User: The target is the Vibrio pectin degradation protein KdgF: MHKFFSADEHPWEQVSQGIKRKVVGFTDDLMAAHLCYDKGASGVIHRHEIHDQIVYVVSGRFEAIVDGERRELKAGDAFMVKKLLDHGTKALEQDSVLLDIFSPSREDLLS
The starting antibody Fv is: VH: EVQLQQSGAELVKPGASVKLSCTASGFSILKLAFHWVKQRPEKGLEWIGRIIVKFDSTKYDPKFQDKATITADTSSNTAYLQLSSLTSEDTAVYYCAGLKKGILYYWGQGTTLTVSS VL: DIQMTQSPASLSASVGETVTITCRASGNISRYFAWYQQKQGKSPQLLVYNYNNLADGVPSRFSGSGSGTQYSLKINSLQPEDFGSYYCQHSYRQRATFGGGTKLEIK

Here is the predicted structure of the unmutated complex.
């Protein structure tokens, strides 16, 4: 497995309108993905049946909903969501960037 | 459209090694995860392991850890399954399968391996 | 590791009947769950993905359902071409796990 991730060597993959993603790396029990949002883009509120998740804001601003609680997050802020809990994010600024961390790794992101 | 073409049937003697191939067309193997599956009639489908070519990452079922080696060659767009120290238990049909959205979606036609003295 | 228990192992039914095949996991599994049909001498063919979505070209008489640890494949109004073997499969920690299979025989 490659030990390093070089962002310039990996194209963005479209997730949905206004949201694109790159898988940074993974093991059986850990995965990281880098996401970039257009202003106002949001994912549908959803839950993961088997994955715990940490979302870390790299840059820009997001509104997060976690288990019904709403909060605005800026660079350096994060939220944690256990499996089976509803969550979602919406970018408040253009080119807002977050890092998604999952345990275990997500099968649907591996092609 | 992705298609997976496997190498032809093999008849080999016990103790030998064999290398089976699975060539992708319509898509680069750098964008696929390849899985290998063994099928003996009595045992159903058995997962052997997989390679994620983009990340040079392999994983094996412990049952096959010392039996199978999965590799890939990007220049020929081909994944390989090498089986060593062949015994009659290795007689089976071997499939390659490609992952799409977490599911084994693309399947090769299978390669029949017969291990016989 | 999560074990998959598929039942029944074999099933005999008449054309026009409705049958259900079940897989039970030893722990909770994700939606990365599929059903395959395998006709004699052929490679497996995807029927259902993400536990309840029909693959392209699969007749609507097939349906998948389930949650948590239990998942089912239902075949309404069996046709002669439906005979063969059926397998469930799920992916977890980058491992694919298959059920033991169900051989469906049609009179």
């Amino acid at each position: 497995m490659h030990k390093f991730f070089s962002a310039d060597e990996h194209p963005w993959e479209q997730v949905s309108q206004g949201i694109k993603r790159k898988v940074v790396g993974f093991t059986d029990d850990l995965m990281a993905a880098h996401l970039c949002y257009d202003k106002g883009a949001s994912g549908v509120i959803h839950r993961h049946e088997i994955h715990d998740q940490i979302v870390y804001v790299v840059s820009g601003r997001f509104e997060a909903i976690v288990d019904g609680e709403r909060r605005e997050l800026k660079a350096g802020d994060a939220f944690m969501v256990k499996k089976l809990l509803d969550h979602g994010t919406k970018a408040l600024e253009q080119d807002s960037v977050l890092l998604d961390i999952f345990s275990p790794s997500r099968e649907d992101l591996l092609s | 459209e992705v298609q997976l073409q496997q190498s032809g049937a093999e008849l080999v003697k016990p103790g030998a090694s064999v290398k089976l191939s699975c060539t992708a067309s319509g898509f680069s193997i750098l964008k696929l995860a390849f899985h290998w599956v063994k099928q003996r009639p009595e045992k159903g489908l058995e997962w052997i392991g997989r390679i994620i070519v983009k990340f040079d990452s392999t994983k094996y079922d412990p049952k096959f850890q010392d039996k199978a080696t999965i590799t890939a060659d990007t220049s020929s767009n081909t994944a390989y399954l090498q089986l060593s120290s062949l015994t009659s238990e290795d007689t089976a049909v071997y499939y390659c399968a490609g992952l799409k959205k977490g599911i084994l979606y693309y399947w090769g036609q299978g390669t029949t391996l017969t291990v016989s003295s | 590791d999560i074990q998959m228990t598929q039942s029944p192992a074999s099933l005999s039914a008449s054309v026009g009947e409705t049958v259900t095949i079940t897989c039970r996991a030893s722990g909770n599994i994700s939606r990365y769950f599929a059903w395959y049909q395998q006709k004699q001498g052929k490679s497996p063919q995807l029927l259902v993905y993400n536990y309840n979505n029909l693959a392209d070209g699969v007749p609507s008489r097939f349906s998948g359902s389930g949650s948590g640890t239990q998942y089912s494949l239902k075949i309404n109004s069996l046709q002669p071409e439906d005979f063969g073997s059926y397998y469930c499969q799920h992916s977890y920690r980058q491992r694919a796990t298959f059920g033991g299979g169900t051989k469906l025989e049609i009179k």
Where do they meet?

Advisor: The heavy chain (HC) covers a hydrophobic patch formed by target Val23, Phe26 and Leu110. The light chain (LC) meets target Ile50, Pro104 and the acidic Asp28, Asp29, Glu107 and Asp108. Numbering is sequential along each chain. All structures and outcomes come from comparing predicted interfaces, not from measurement.

User: What happens with HC leucine 32 to tyrosine plus LC glutamine 94 to proline?

Advisor: HC Leu32 grazes target Ser111, while LC Gln94 rests against target Phe26 and Leu110 and hydrogen-bonds to Thr27, Ser105 and Glu107. This variant ranks far lower, with no reliable pose. Proline cannot donate a backbone hydrogen bond to target Glu107, a plausible cause, though neither mutation is isolated.

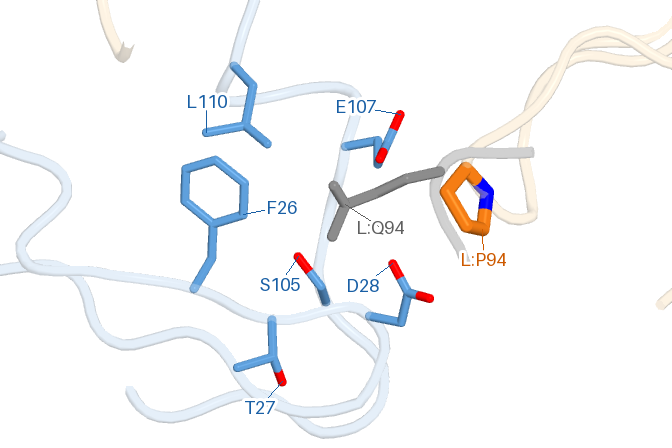
LC glutamine 94 (gray) to proline (orange), with target Phe26, Glu107 and Leu110 (blue). Here and below, any dashes link polar atoms that lie close in one sampled model; the text follows the consensus of the predictions, so the two can differ.

User: And HC phenylalanine 55 to tyrosine?

Advisor: HC Phe55 contacts target Met1, Val23 and Phe26, with a backbone hydrogen bond to His2. The ranking is about unchanged, so the start remains the current lead. Tyrosine trades target Met1 for His10 but keeps the rest, suggesting either ring suits the patch.

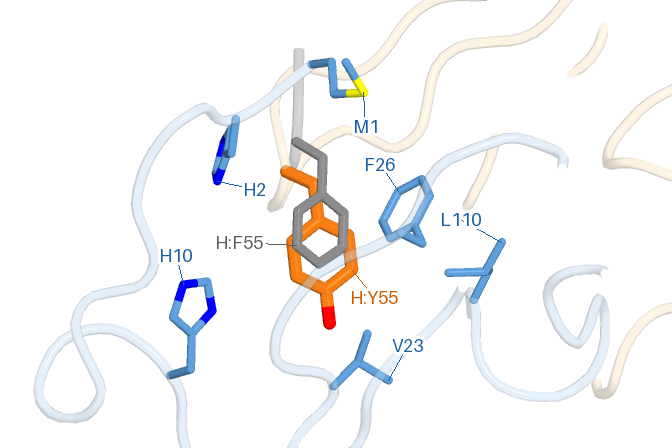
HC phenylalanine 55 to tyrosine, with target His10, Val23 and Phe26.

User: What about HC leucine 99 to methionine with LC tyrosine 92 to phenylalanine?

Advisor: HC Leu99 touches target Leu110 and hydrogen-bonds through its backbone to Ser111; LC Tyr92 lies against target Ile50 and Pro104. The modelled interface improves, and both mutations carry forward. Methionine keeps the hydrogen bond, HC Phe55 takes over the contact with target Leu110, and LC Phe92 keeps both partners. Dropping the hydroxyl may suit those nonpolar neighbours, but the credit cannot be divided.

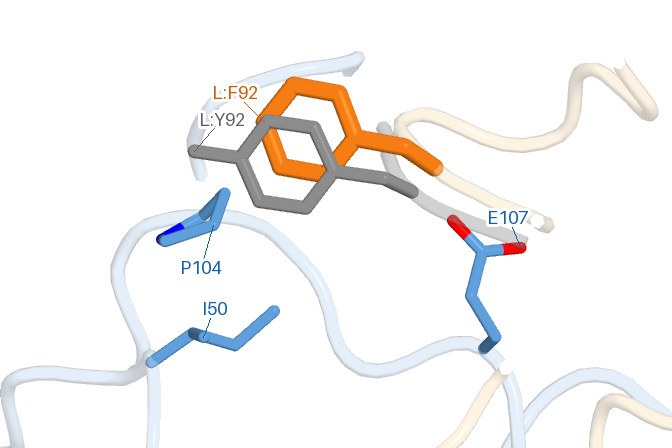
LC tyrosine 92 to phenylalanine, with target Ile50 and Pro104.

User: How does LC serine 30 to glycine fare?

Advisor: LC Ser30 sits against target Glu49 and Ile50. The mutation is predicted to strengthen binding and joins the current lead. Glycine only brushes those residues, but LC Tyr32 gains contact with target His51, and HC Lys101 gains a backbone hydrogen bond with target Ser111. Removing the side chain may let the loops settle differently, although LC Gln94 loses its bond to target Ser105.

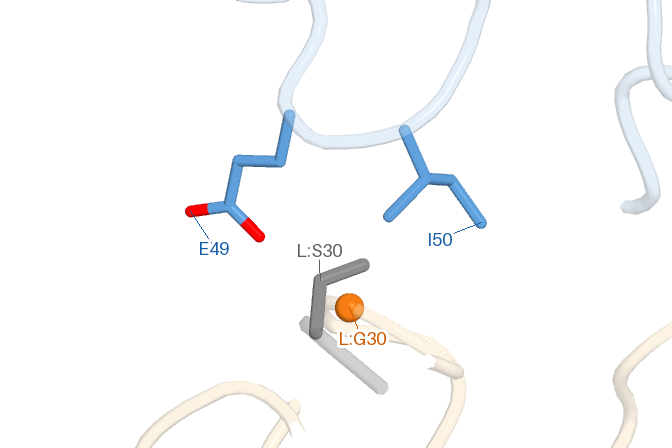
LC serine 30 to glycine, with target Glu49 and Ile50.

User: And LC alanine 96 to phenylalanine?

Advisor: LC Ala96 has no persistent target contact. The variant ranks about level and is not kept. Despite shifts in neighbouring contacts, the ring finds no steady partner either, which may explain the result.

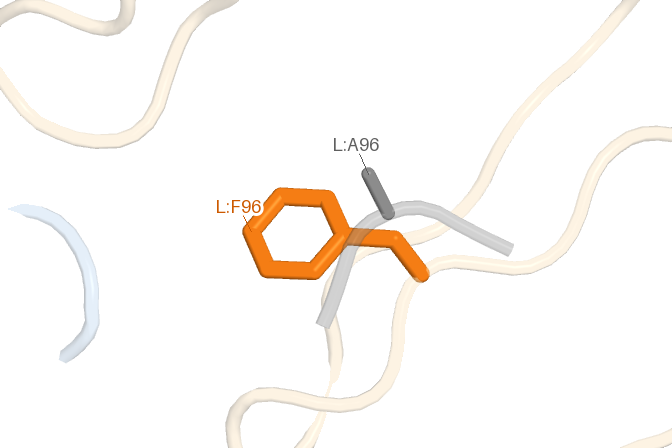
LC alanine 96 to phenylalanine, with no target residue near enough to draw.

User: What if that mutation comes with HC alanine 33 to serine?

Advisor: HC Ala33 only skims target Ser111, and LC Ala96 has no steady partner. The modelled interface deteriorates. Serine remains marginal, while LC Phe96 now meets target Glu107. Since phenylalanine alone is neutral, serine or the combination seems responsible, but the contacts do not show why.

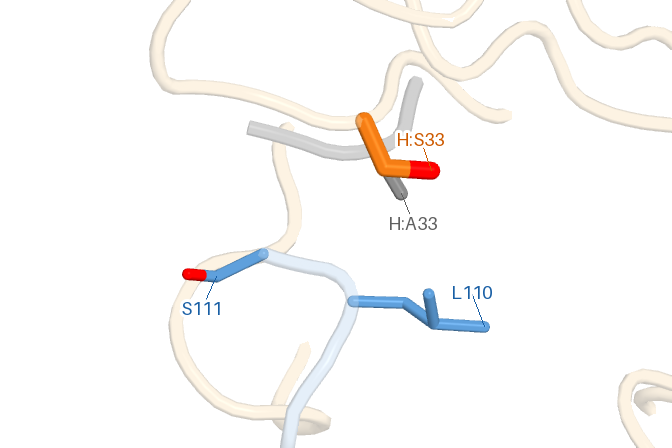
HC alanine 33 to serine, with target Leu110 and Ser111.

User: What does HC arginine 50 to histidine do?

Advisor: HC Arg50 hardly reaches target Phe26. This variant ranks higher and becomes the current lead. Histidine makes no lasting contact, so contacts do not explain the gain. Removing a long, charged side chain beside the hydrophobic patch might help.

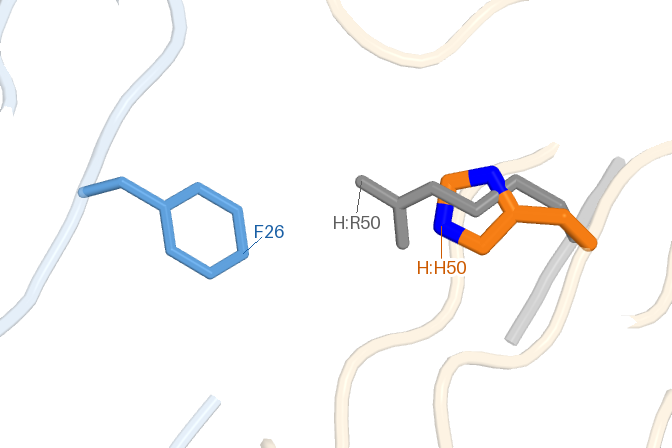
HC arginine 50 to histidine, with target Phe26.

User: And LC glutamine 94 to leucine?

Advisor: LC Gln94 now nestles among target Phe26, Glu107 and Leu110, hydrogen-bonding to Glu107 through both backbone and side chain. Leucine is predicted to weaken binding. It preserves the packing and backbone bond but loses the side-chain bond, suggesting the polar amide matters.

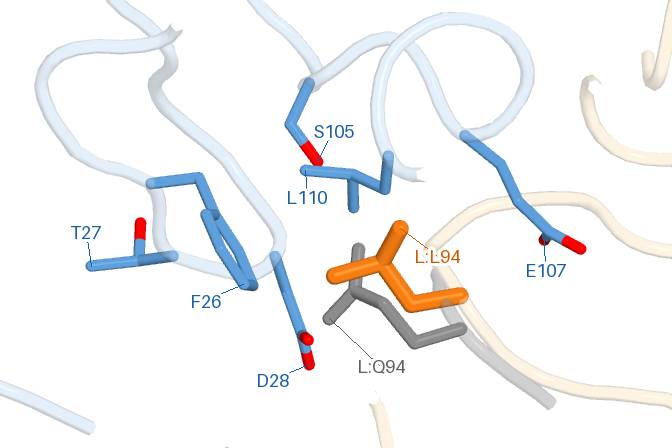
LC glutamine 94 to leucine, with target Phe26, Glu107 and Leu110.

User: How about HC lysine 59 to tyrosine?

Advisor: HC Lys59 forms a salt bridge with target Asp28. The variant ranks lower. Tyrosine finds no stable contact, and the lost charge pair probably costs more than is recovered when LC Arg95 pairs with that aspartate instead.

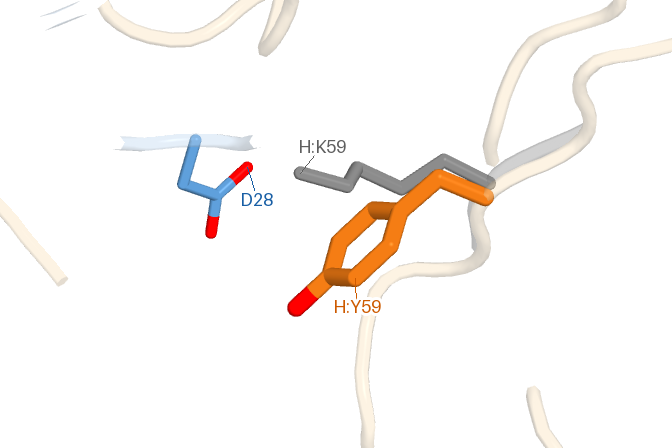
HC lysine 59 to tyrosine, with target Asp28.

User: What about HC phenylalanine 55 to aspartate?

Advisor: In the current lead, HC Phe55 covers target Val23, Phe26 and Leu110. The modelled interface deteriorates sharply. No dependable pose emerges, but a short, charged side chain is presumably a poor match for this nonpolar surface.

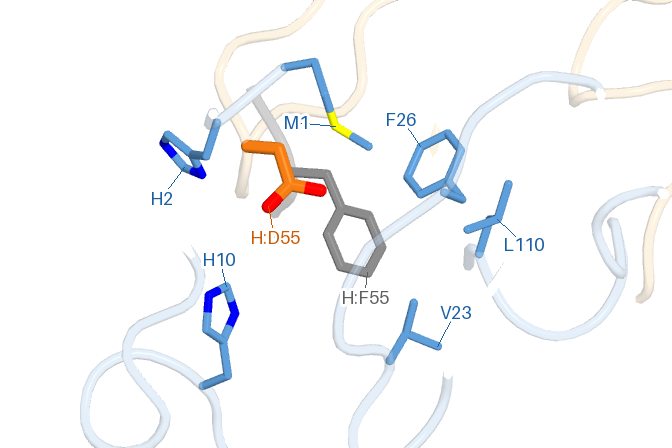
HC phenylalanine 55 to aspartate, overlaid on the earlier design's pose, with target Val23, Phe26 and Leu110.

User: And HC phenylalanine 55 to lysine?

Advisor: The ring being replaced has those same hydrophobic partners. Predicted binding weakens. Lysine retains only target Phe26, so its flexible chain likely replaces just part of the ring's packing.

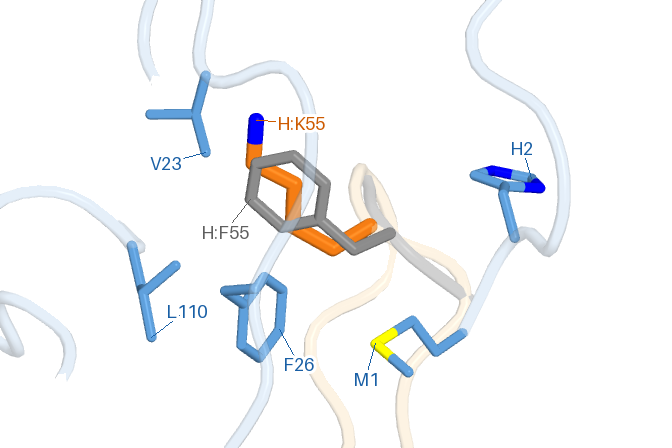
HC phenylalanine 55 to lysine, with target Val23, Phe26 and Leu110.

User: What happens with LC phenylalanine 92 to tryptophan plus LC glutamine 94 to tyrosine?

Advisor: LC Phe92 leans on target Ile50 and Pro104, while LC Gln94 engages target Phe26, Glu107 and Leu110. The pair ranks far lower and cannot be placed with confidence. Two larger side chains may crowd this loop, though neither can be blamed alone.

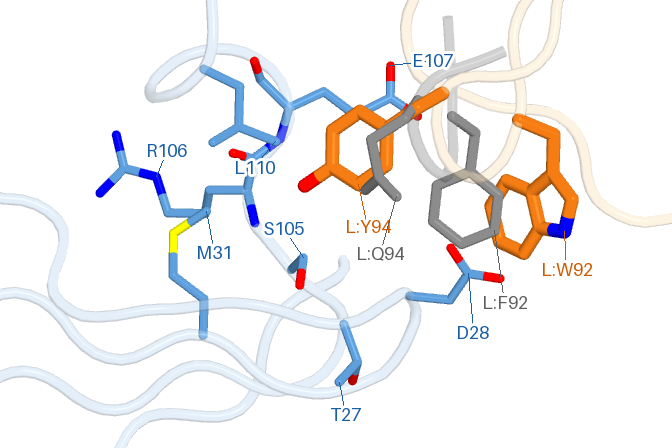
LC glutamine 94 to tyrosine and phenylalanine 92 to tryptophan, with target Asp28, Glu107 and Leu110.

User: And HC methionine 99 to arginine with LC arginine 93 to lysine?

Advisor: The HC Met99 backbone hydrogen-bonds to target Ser111. LC Arg93 touches target Asp28, forms a salt bridge with Asp29 and bonds through its backbone to Glu107. Together the mutations are predicted to weaken binding. Lysine keeps those contacts, and HC Arg99 even adds a salt bridge with target Glu107, so the contacts leave the decline unexplained.

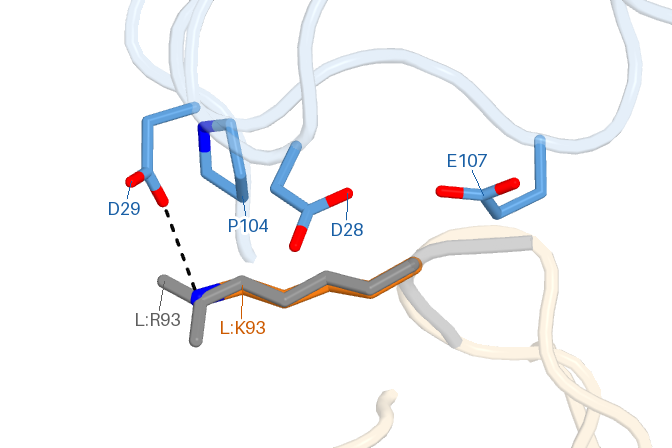
LC arginine 93 to lysine, with target Asp28, Asp29 and Glu107.

User: How does HC lysine 54 to arginine fare?

Advisor: HC Lys54 makes a salt bridge with target Glu13. The ranking holds about steady, and lysine stays. Arginine only grazes target His2, His10 and Glu13. Either the bridge matters little, or backbone hydrogen bonds gained elsewhere may compensate.

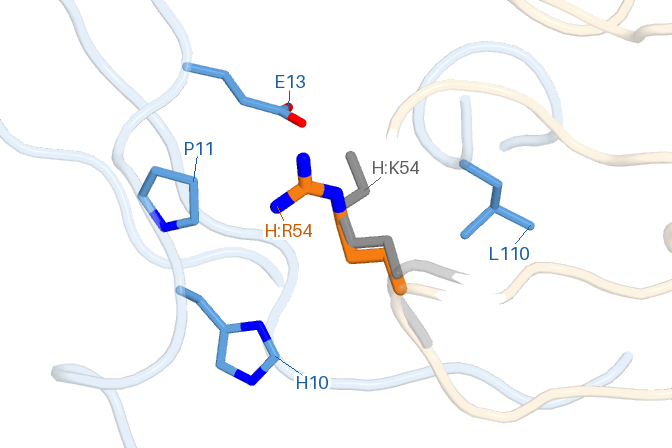
HC lysine 54 to arginine, with target His10 and Glu13.

User: And LC isoleucine 29 to valine?

Advisor: LC Ile29 lightly brushes target Ile50. Predicted binding is essentially unchanged, so isoleucine stays. Valine is equally peripheral, which probably makes the lost carbon unimportant.

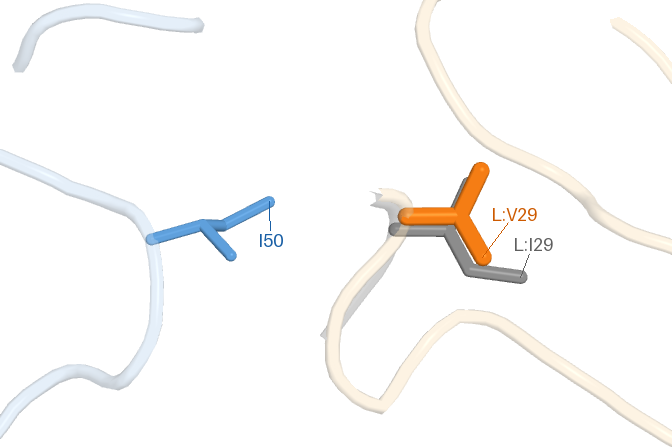
LC isoleucine 29 to valine, with target Ile50.

User: Which design ranks highest, and what does this target want?

Advisor: The best design carries HC His50, HC Met99, LC Gly30 and LC Phe92: VH: EVQLQQSGAELVKPGASVKLSCTASGFSILKLAFHWVKQRPEKGLEWIGHIIVKFDSTKYDPKFQDKATITADTSSNTAYLQLSSLTSEDTAVYYCAGMKKGILYYWGQGTTLTVSS VL: DIQMTQSPASLSASVGETVTITCRASGNIGRYFAWYQQKQGKSPQLLVYNYNNLADGVPSRFSGSGSGTQYSLKINSLQPEDFGSYYCQHSFRQRATFGGGTKLEIK
It ranks far higher than the start, with a moderately confident predicted interface.

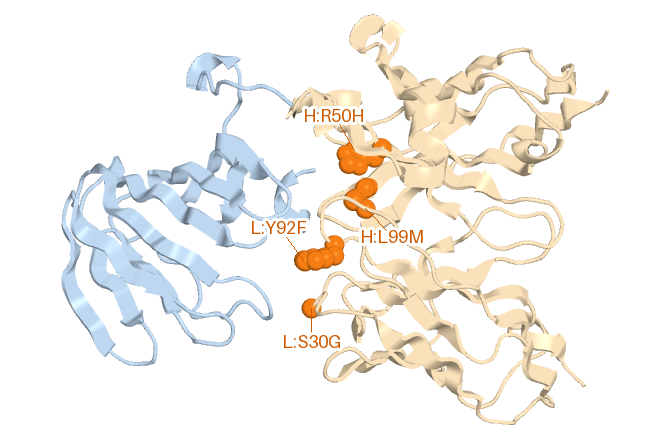
The final complex, with the target pale blue, the binder pale orange and changed side chains as orange spheres.

The predictions favor an aromatic ring at HC 55 over target Val23, Phe26 and Leu110, and phenylalanine at LC 92 against target Ile50 and Pro104. They favor polar partners for the acidic residues: LC Gln94 for target Glu107, HC Lys59 for target Asp28, and LC Arg93 for target Asp29. At the margins, they prefer glycine at LC 30 and histidine over arginine at HC 50. They disfavor charge at HC 55, tyrosine at HC 59 and leucine at LC 94. Judging from paired mutations only, proline at LC 94 and extra bulk at LC 92 and 94 also look best avoided.